The target was a DUF721 domain-containing protein from Betaproteobacteria.

Target sequence: MRGKTQSVTQIIDGATSLSQLQALARDGQNRLQAILPLLPVSMRSLVQSGGVEGDAWCILVPNSAMAAKLRQFLPSLCAHLRTKGWNVQTITVKVINS

Starting antibody Fv, numbered sequentially along each chain: VH: QVQLKESGPGLVQPSQTLSLTCTVSGFSLTEYSVNWVRQATGRGLEWMGGVYPDGETDYNSALKSRLTITRDTSKSQVFLKMHSLQSEDTATYYCARIESIPPSGYLAMAAWGQGTTVTVSS VL: DIQMTQSPASLSASLGETVTIECRASEDIDGELAWYQQKPGKSPQLLIYNADNLDTGVPSRFSGSGSGTQYSLKINSLQSEDVASYFCQHFDDLPYTFGGGTKLELK

Structure prediction before any mutation:
Amino acid sequence: MRGKTQSVTQIIDGATSLSQLQALARDGQNRLQAILPLLPVSMRSLVQSGGVEGDAWCILVPNSAMAAKLRQFLPSLCAHLRTKGWNVQTITVKVINS
Amino acid sequence: QVQLKESGPGLVQPSQTLSLTCTVSGFSLTEYSVNWVRQATGRGLEWMGGVYPDGETDYNSALKSRLTITRDTSKSQVFLKMHSLQSEDTATYYCARIESIPPSGYLAMAAWGQGTTVTVSS
Amino acid sequence: DIQMTQSPASLSASLGETVTIECRASEDIDGELAWYQQKPGKSPQLLIYNADNLDTGVPSRFSGSGSGTQYSLKINSLQSEDVASYFCQHFDDLPYTFGGGTKLELK
């Protein structure tokens, strides 16, 4: 750093190396595997990890009906991940269409 | 003990705005969603909308244009505000908690308030 | 919206009889259906979730069944405290609509 408070760009650049992005993707996938048993069977093949950033984790779902259901579970999912050793403060839900 | 209790005016005039409060105890609003359901004679039960543990909301599309649900987690309160009341909005209004029932996470409204009756009359 | 058609709208039965209440969804709801009992002047109370699971404390004379679009609530050996209105509700997609209800009375 050039001796002043880092800009958002400098922080992003420092965190975005390929090996760091791959580690974050693996972490997101490991979180997903840990929570699948807590989800209804019908949802397990449809939810995906969207990324880990700090103490936040994003879960991707295919439609708004799934998002509505998943939002009911979020507190229990966070609690479960914390008992497994993750530092999770929030889980966000994003609908993806394909 | 899980409890929900609705409060608000019993009589409101047409075209006015309804404001109701659901006060909860025995759980945090960051743990469970709270939903509003109303029951009018001749219309049965109607799901109106709700607020999730993360603060997001969803509404019945039939009511969405005039309905707003908000909450204050520090006061354990959920609010309903509905504009442009008409006589067909006369109903008993309930708040209820949706449960995600283990192990498979099935949904149901397992805890209900006692309801508050709202009459829309000139 | 998924519409829930409940039948009959009203029903009279004697103590000890078995009664069946039907609920039909306009679309497949994959068993995501709850049944509620509402006694006069009271709020609804959960009886059954996910079509066939009894809520804690619900008497075993109540049972649910069904799949796809067709669901039933059965009350074996009717008792006087079973006089109530009964409603189904789905949780497949928004809005979470209710059936029109069935009012059960004693003969």

Every structure and every effect on binding described here came from computation, and none was measured in an experiment.

The first mutant changed VH glutamate 31 to glutamine, in CDR-H1, and computed binding stayed about level. Both side chains only grazed target Pro75, so the negative charge seemed to matter little at this edge of the site. The starting design was kept.

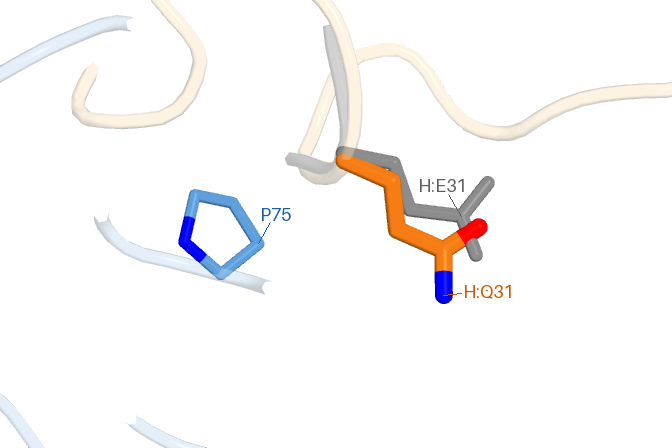
VH glutamate 31 to glutamine beside target Pro75, with the old side chain in gray, the new one in orange and the target in blue. In every panel, a dashed line is a polar contact in that particular model; only those that persist from model to model count as bonds in the text.

Changing VL aspartate 93 to valine, in CDR-L3, lowered predicted affinity, and the change was dropped. Either residue lay against target Ala65. A nonpolar valine might seem a natural partner for alanine, but it found no new contact, and the contacts did not explain the loss.

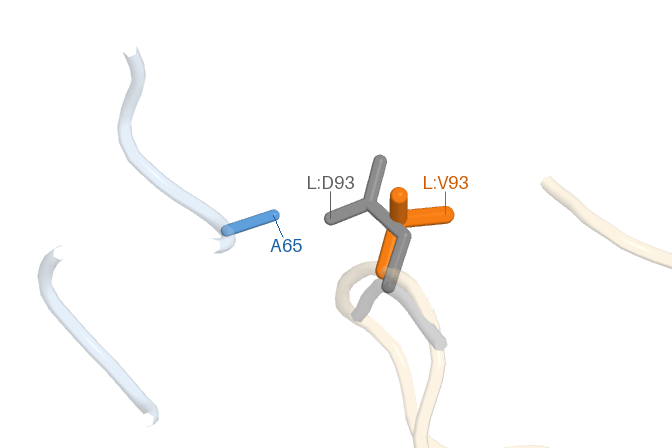
VL aspartate 93 to valine, with target Ala65.

With VL phenylalanine 91 changed to arginine, also in CDR-L3, computed binding went down. The phenylalanine had brushed target Lys69. Arginine brushed both Lys69 and Gln72, while VH Ser33 lost its hydrogen bond to target Gln72 and merely rested against it. That loss, or a positive charge placed near a lysine, may have been the cost. VL Phe91 stayed.

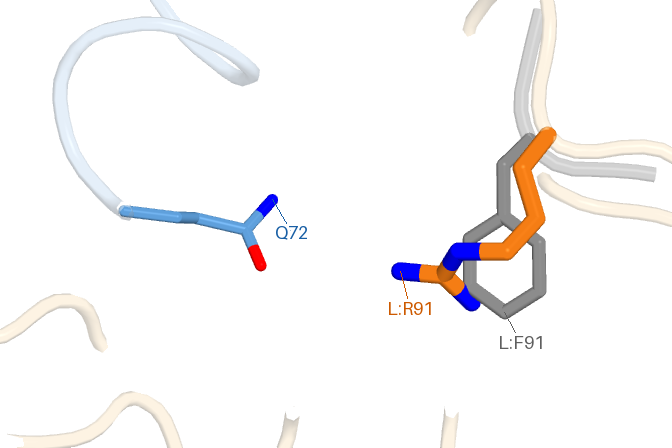
VL phenylalanine 91 to arginine, with target Gln72.

The next mutant, VH proline 102 to leucine in CDR-H3, had higher predicted affinity and became the best design so far. Proline had made no lasting contact, whereas leucine packed against Phe73 and Ser76 on a target helix. Neighbouring VH Pro103 also came to rest on target Leu38. The longer nonpolar side chain probably helped by covering the aromatic ring, and removing a proline may have let the loop settle closer.

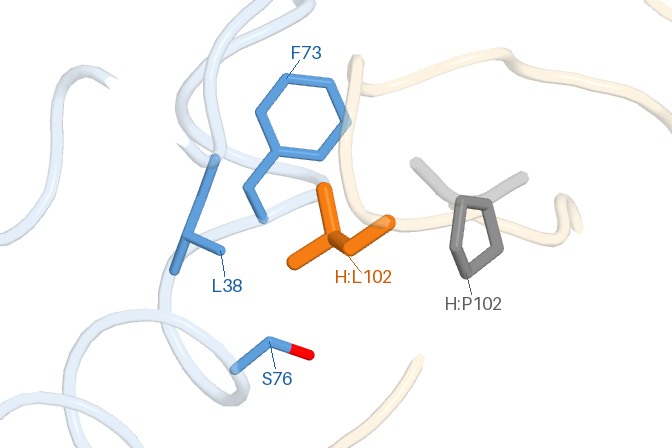
VH proline 102 to leucine, with target Leu38, Phe73 and Ser76.

Two changes together, VH serine 33 to leucine in CDR-H1 and VH tyrosine 52 to histidine in CDR-H2, made the antibody far less likely to bind, by the model. The serine had hydrogen-bonded to target Gln72, and the tyrosine had lain across target Ala68, Arg71 and Gln72. The mutant could not be placed reliably on the target. Leucine lacks a hydroxyl and histidine offers a smaller ring, so either could have been responsible. Neither was kept.

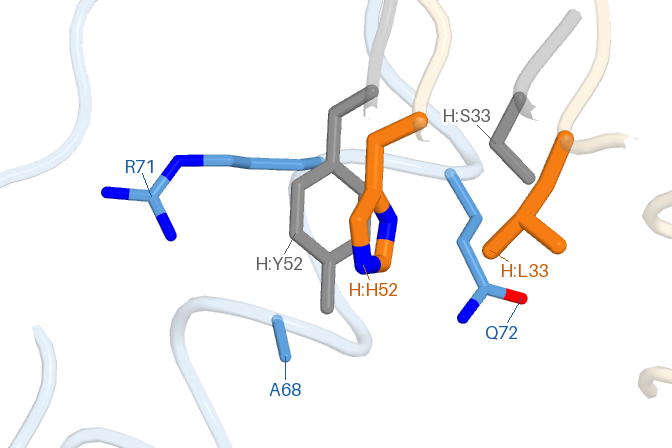
VH serine 33 to leucine and tyrosine 52 to histidine, with target Ala68, Arg71 and Gln72.

Computed binding fell sharply on changing VH proline 53 to arginine in CDR-H2, and the proline was retained. Its ring had sat against target Pro75, while the mutant gave no trustworthy bound structure. A long, positive side chain plausibly fitted poorly in a compact nonpolar contact near target Arg71.

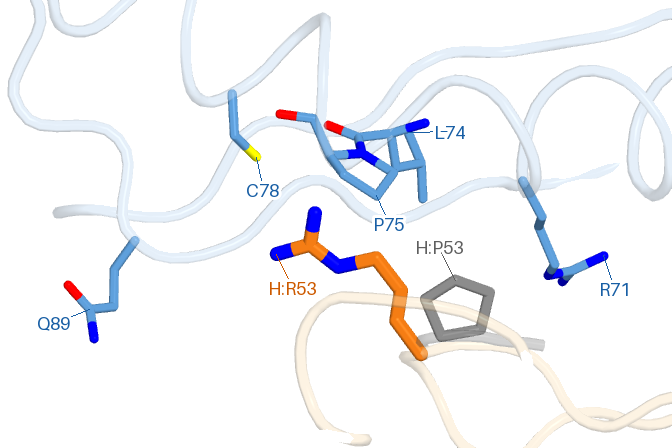
VH proline 53 to arginine, with target residues including Arg71, Leu74 and Pro75.

A mutant combining VH threonine 30 to methionine in CDR-H1 with VH aspartate 54 to tryptophan in CDR-H2 had much lower predicted affinity and was discarded. The threonine had only skimmed target Pro75, but the aspartate had formed a salt bridge with target Arg71 and packed against it and Leu74. How the mutant would sit was uncertain. Trading a charge pair for a bulky ring was a plausible cause, although neither change was tested alone.

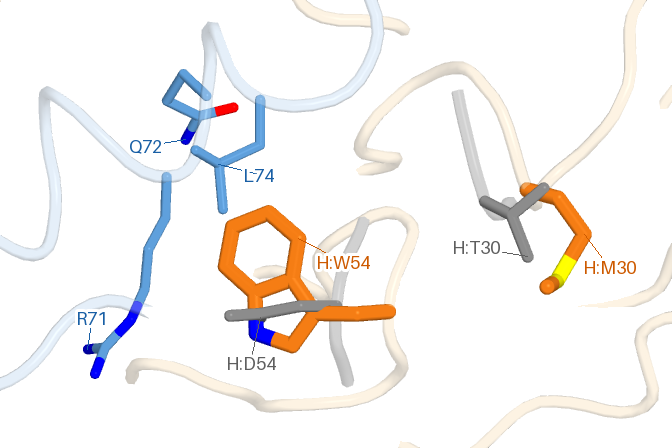
VH threonine 30 to methionine and aspartate 54 to tryptophan, with target Arg71, Gln72 and Leu74.

VH tyrosine 52 to leucine was expected to hurt binding and was not carried forward. Where the aromatic ring had spanned target Ala68, Arg71 and Gln72, leucine reached only Arg71. VH Asp54 also lost its salt bridge to that arginine and its packing on the target. VH Asp58 paired with the arginine instead, and VL Glu32 packed against target Lys69, apparently without making up the difference. The broad ring seemed both to cover the helix and to keep its neighbours in position.

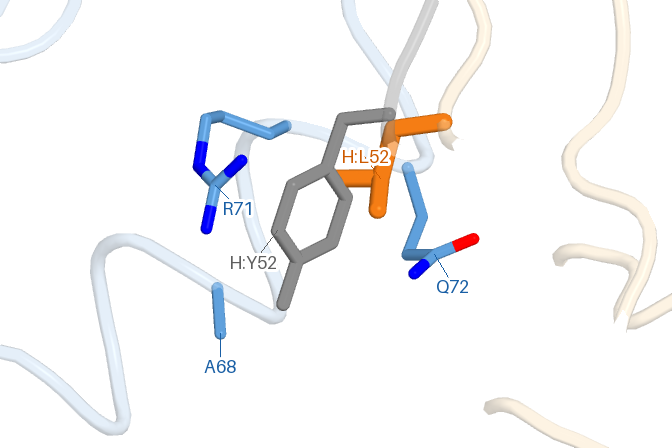
VH tyrosine 52 to leucine, with target Ala68, Arg71 and Gln72.

Changing VH serine 33 to histidine sent computed binding down steeply, so the serine stayed. Histidine kept the hydrogen bond to target Gln72 and added packing there, and VL Tyr96 gained a hydrogen bond to the same glutamine. These contacts did not account for the result. Crowding was one possibility, consistent with the earlier mutant that carried leucine here.

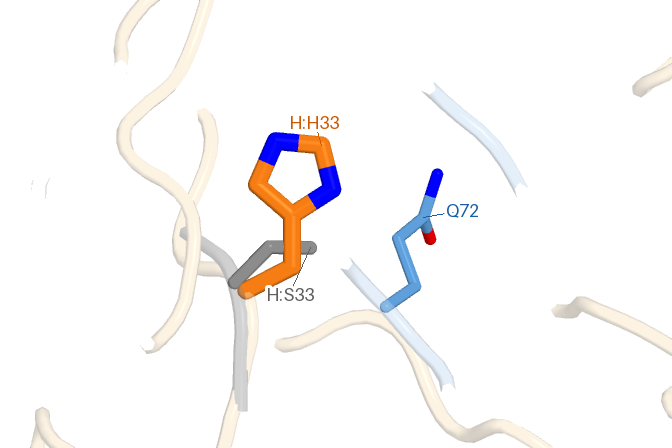
VH serine 33 to histidine, with target Gln72.

In CDR-H3, VH proline 103 to valine together with VH tyrosine 106 to glutamate raised predicted affinity, and both entered the best design so far. Valine preserved the packing against target Leu38 and added a hydrogen bond between its backbone and that residue's backbone. Unlike proline, valine has a backbone NH to donate, which could explain the gain. VH position 106 had no stable contact before or after, but the effects of the two changes could not be separated.

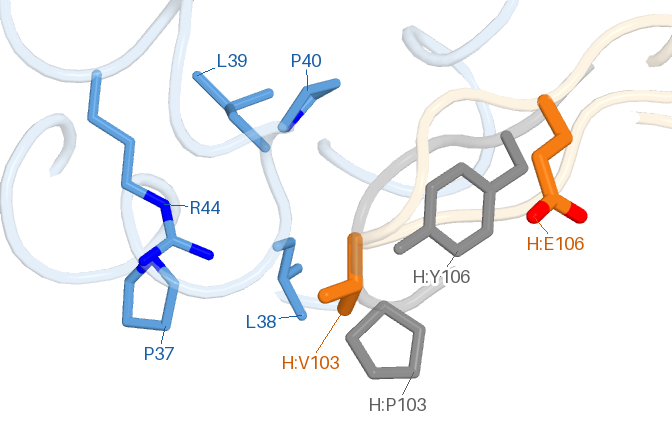
VH proline 103 to valine and tyrosine 106 to glutamate, with target Pro37 through Pro40 and Arg44.

The mutant with VH isoleucine 101 changed to arginine was about as likely to bind, by the model, as the best design so far. Both residues made only glancing contact with target Phe73, suggesting that this CDR-H3 side chain contributed little. The isoleucine was left in place.

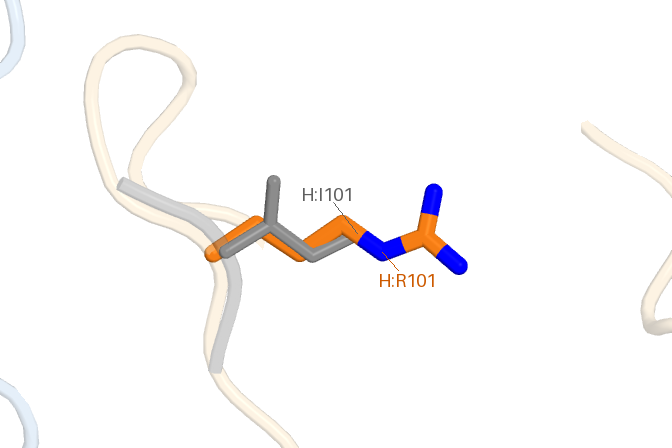
VH isoleucine 101 to arginine, with no target residue near enough to be drawn.

When VH serine 100 was changed to phenylalanine, computed binding went up, giving a new best design so far. The serine had packed against target Phe73 alone, while the larger ring reached Gln72 as well. It probably added to the nonpolar cover that CDR-H3 already gave this helix through VH Leu102, with one aromatic side chain meeting another.

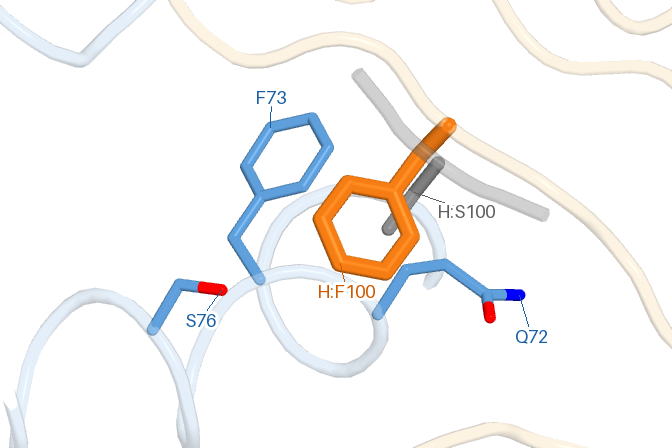
VH serine 100 to phenylalanine, with target Gln72, Phe73 and Ser76.

VL aspartate 92 to leucine, in CDR-L3, left predicted affinity essentially unchanged and was not adopted. Aspartate had lightly touched target Ala65 and Lys69, and leucine grazed only Ala65. The acid had formed no salt bridge with the lysine, which may be why it was dispensable.

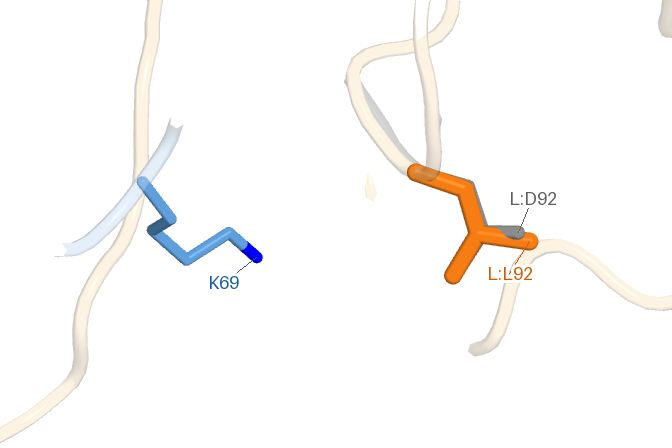
VL aspartate 92 to leucine, with target Lys69.

Pairing VH isoleucine 98 to leucine with VH valine 103 to alanine, both in CDR-H3, was expected to hurt binding badly, and neither change was kept. Leucine still packed against target Gln72, and alanine retained both the packing and the backbone hydrogen bond with target Leu38. The contacts therefore left the drop unexplained. Altered branching at the first position or lost bulk at the second might have loosened the fit.

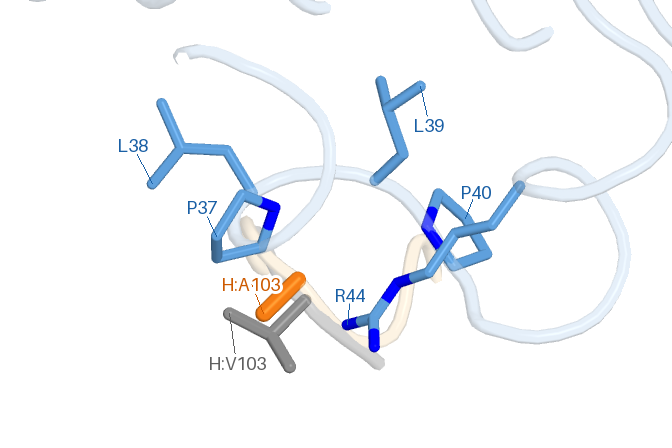
VH valine 103 to alanine, with target Pro37 through Pro40 and Arg44.

Predicted affinity was far lower after changing VH serine 104 to asparagine in CDR-H3, and the serine remained. It had just reached Pro40 in a target loop. Asparagine brushed both Leu39 and Pro40, and VH Leu107 gained packing against target Phe73. Nothing in these contacts explained so large a loss, though the loop may have had room only for a small residue.

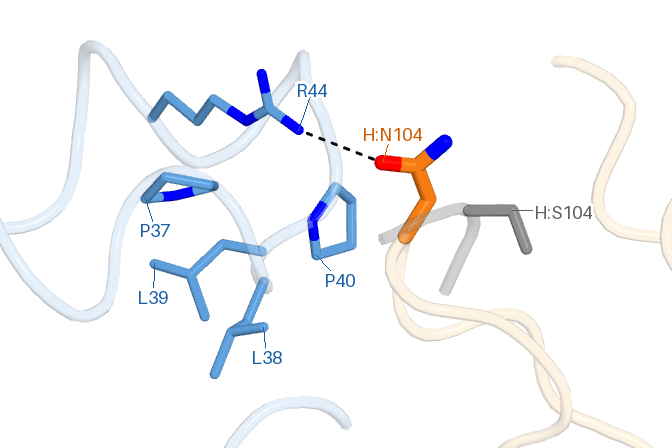
VH serine 104 to asparagine, with target Pro37 through Pro40 and Arg44.

The best design overall carried four changes, all in CDR-H3 of VH: serine 100 to phenylalanine, proline 102 to leucine, proline 103 to valine and tyrosine 106 to glutamate. Its predicted affinity was much higher than that of the starting antibody, and its interface was modelled with confidence.

Final design: VH: QVQLKESGPGLVQPSQTLSLTCTVSGFSLTEYSVNWVRQATGRGLEWMGGVYPDGETDYNSALKSRLTITRDTSKSQVFLKMHSLQSEDTATYYCARIEFILVSGELAMAAWGQGTTVTVSS VL: DIQMTQSPASLSASLGETVTIECRASEDIDGELAWYQQKPGKSPQLLIYNADNLDTGVPSRFSGSGSGTQYSLKINSLQSEDVASYFCQHFDDLPYTFGGGTKLELK

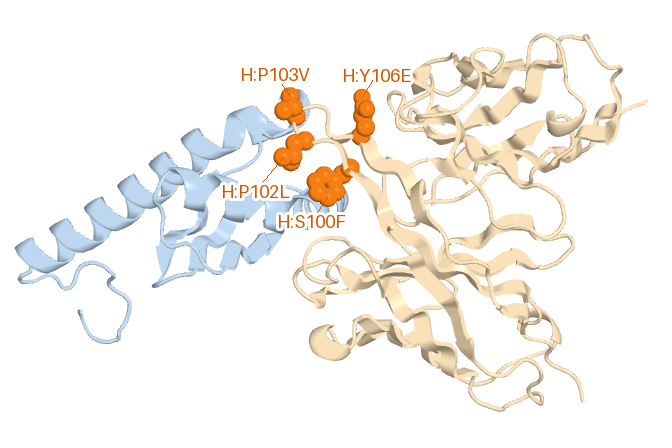
The whole final complex, with the target in pale blue, the antibody in pale orange and the side chains that differ from the start as orange spheres.

The predictions favored a binder that held the target helix from Ala65 to Ser76 with closely fitted polar contacts and added nonpolar cover. In VH, that meant a small hydrogen-bonding Ser33 and a branched Ile98 at target Gln72, a broad aromatic Tyr52 across target Ala68, Arg71 and Gln72, and a compact Pro53 against target Pro75. Target Arg71 took a salt bridge from acidic VH Asp54 and packing from VH Glu56. In VL, Glu32 formed a salt bridge and Phe91 a backbone hydrogen bond with target Lys69, while Asp93 and Leu94 lay against target Ala65 and Ala68, respectively.

The modelled gains came with large nonpolar side chains at VH 100 and 102 around target Phe73, and with the pair of changes that gave VH Val103 a backbone hydrogen bond to target Leu38. VH 31, VH 101 and VL 92 tolerated the replacements tried. The predictions disfavored larger residues at VH 33 and 104, arginine at VH 53 or VL 91, leucine at VH 52 and valine at VL 93, along with the double mutants that removed VH Asp54 or altered VH Ile98 and Val103.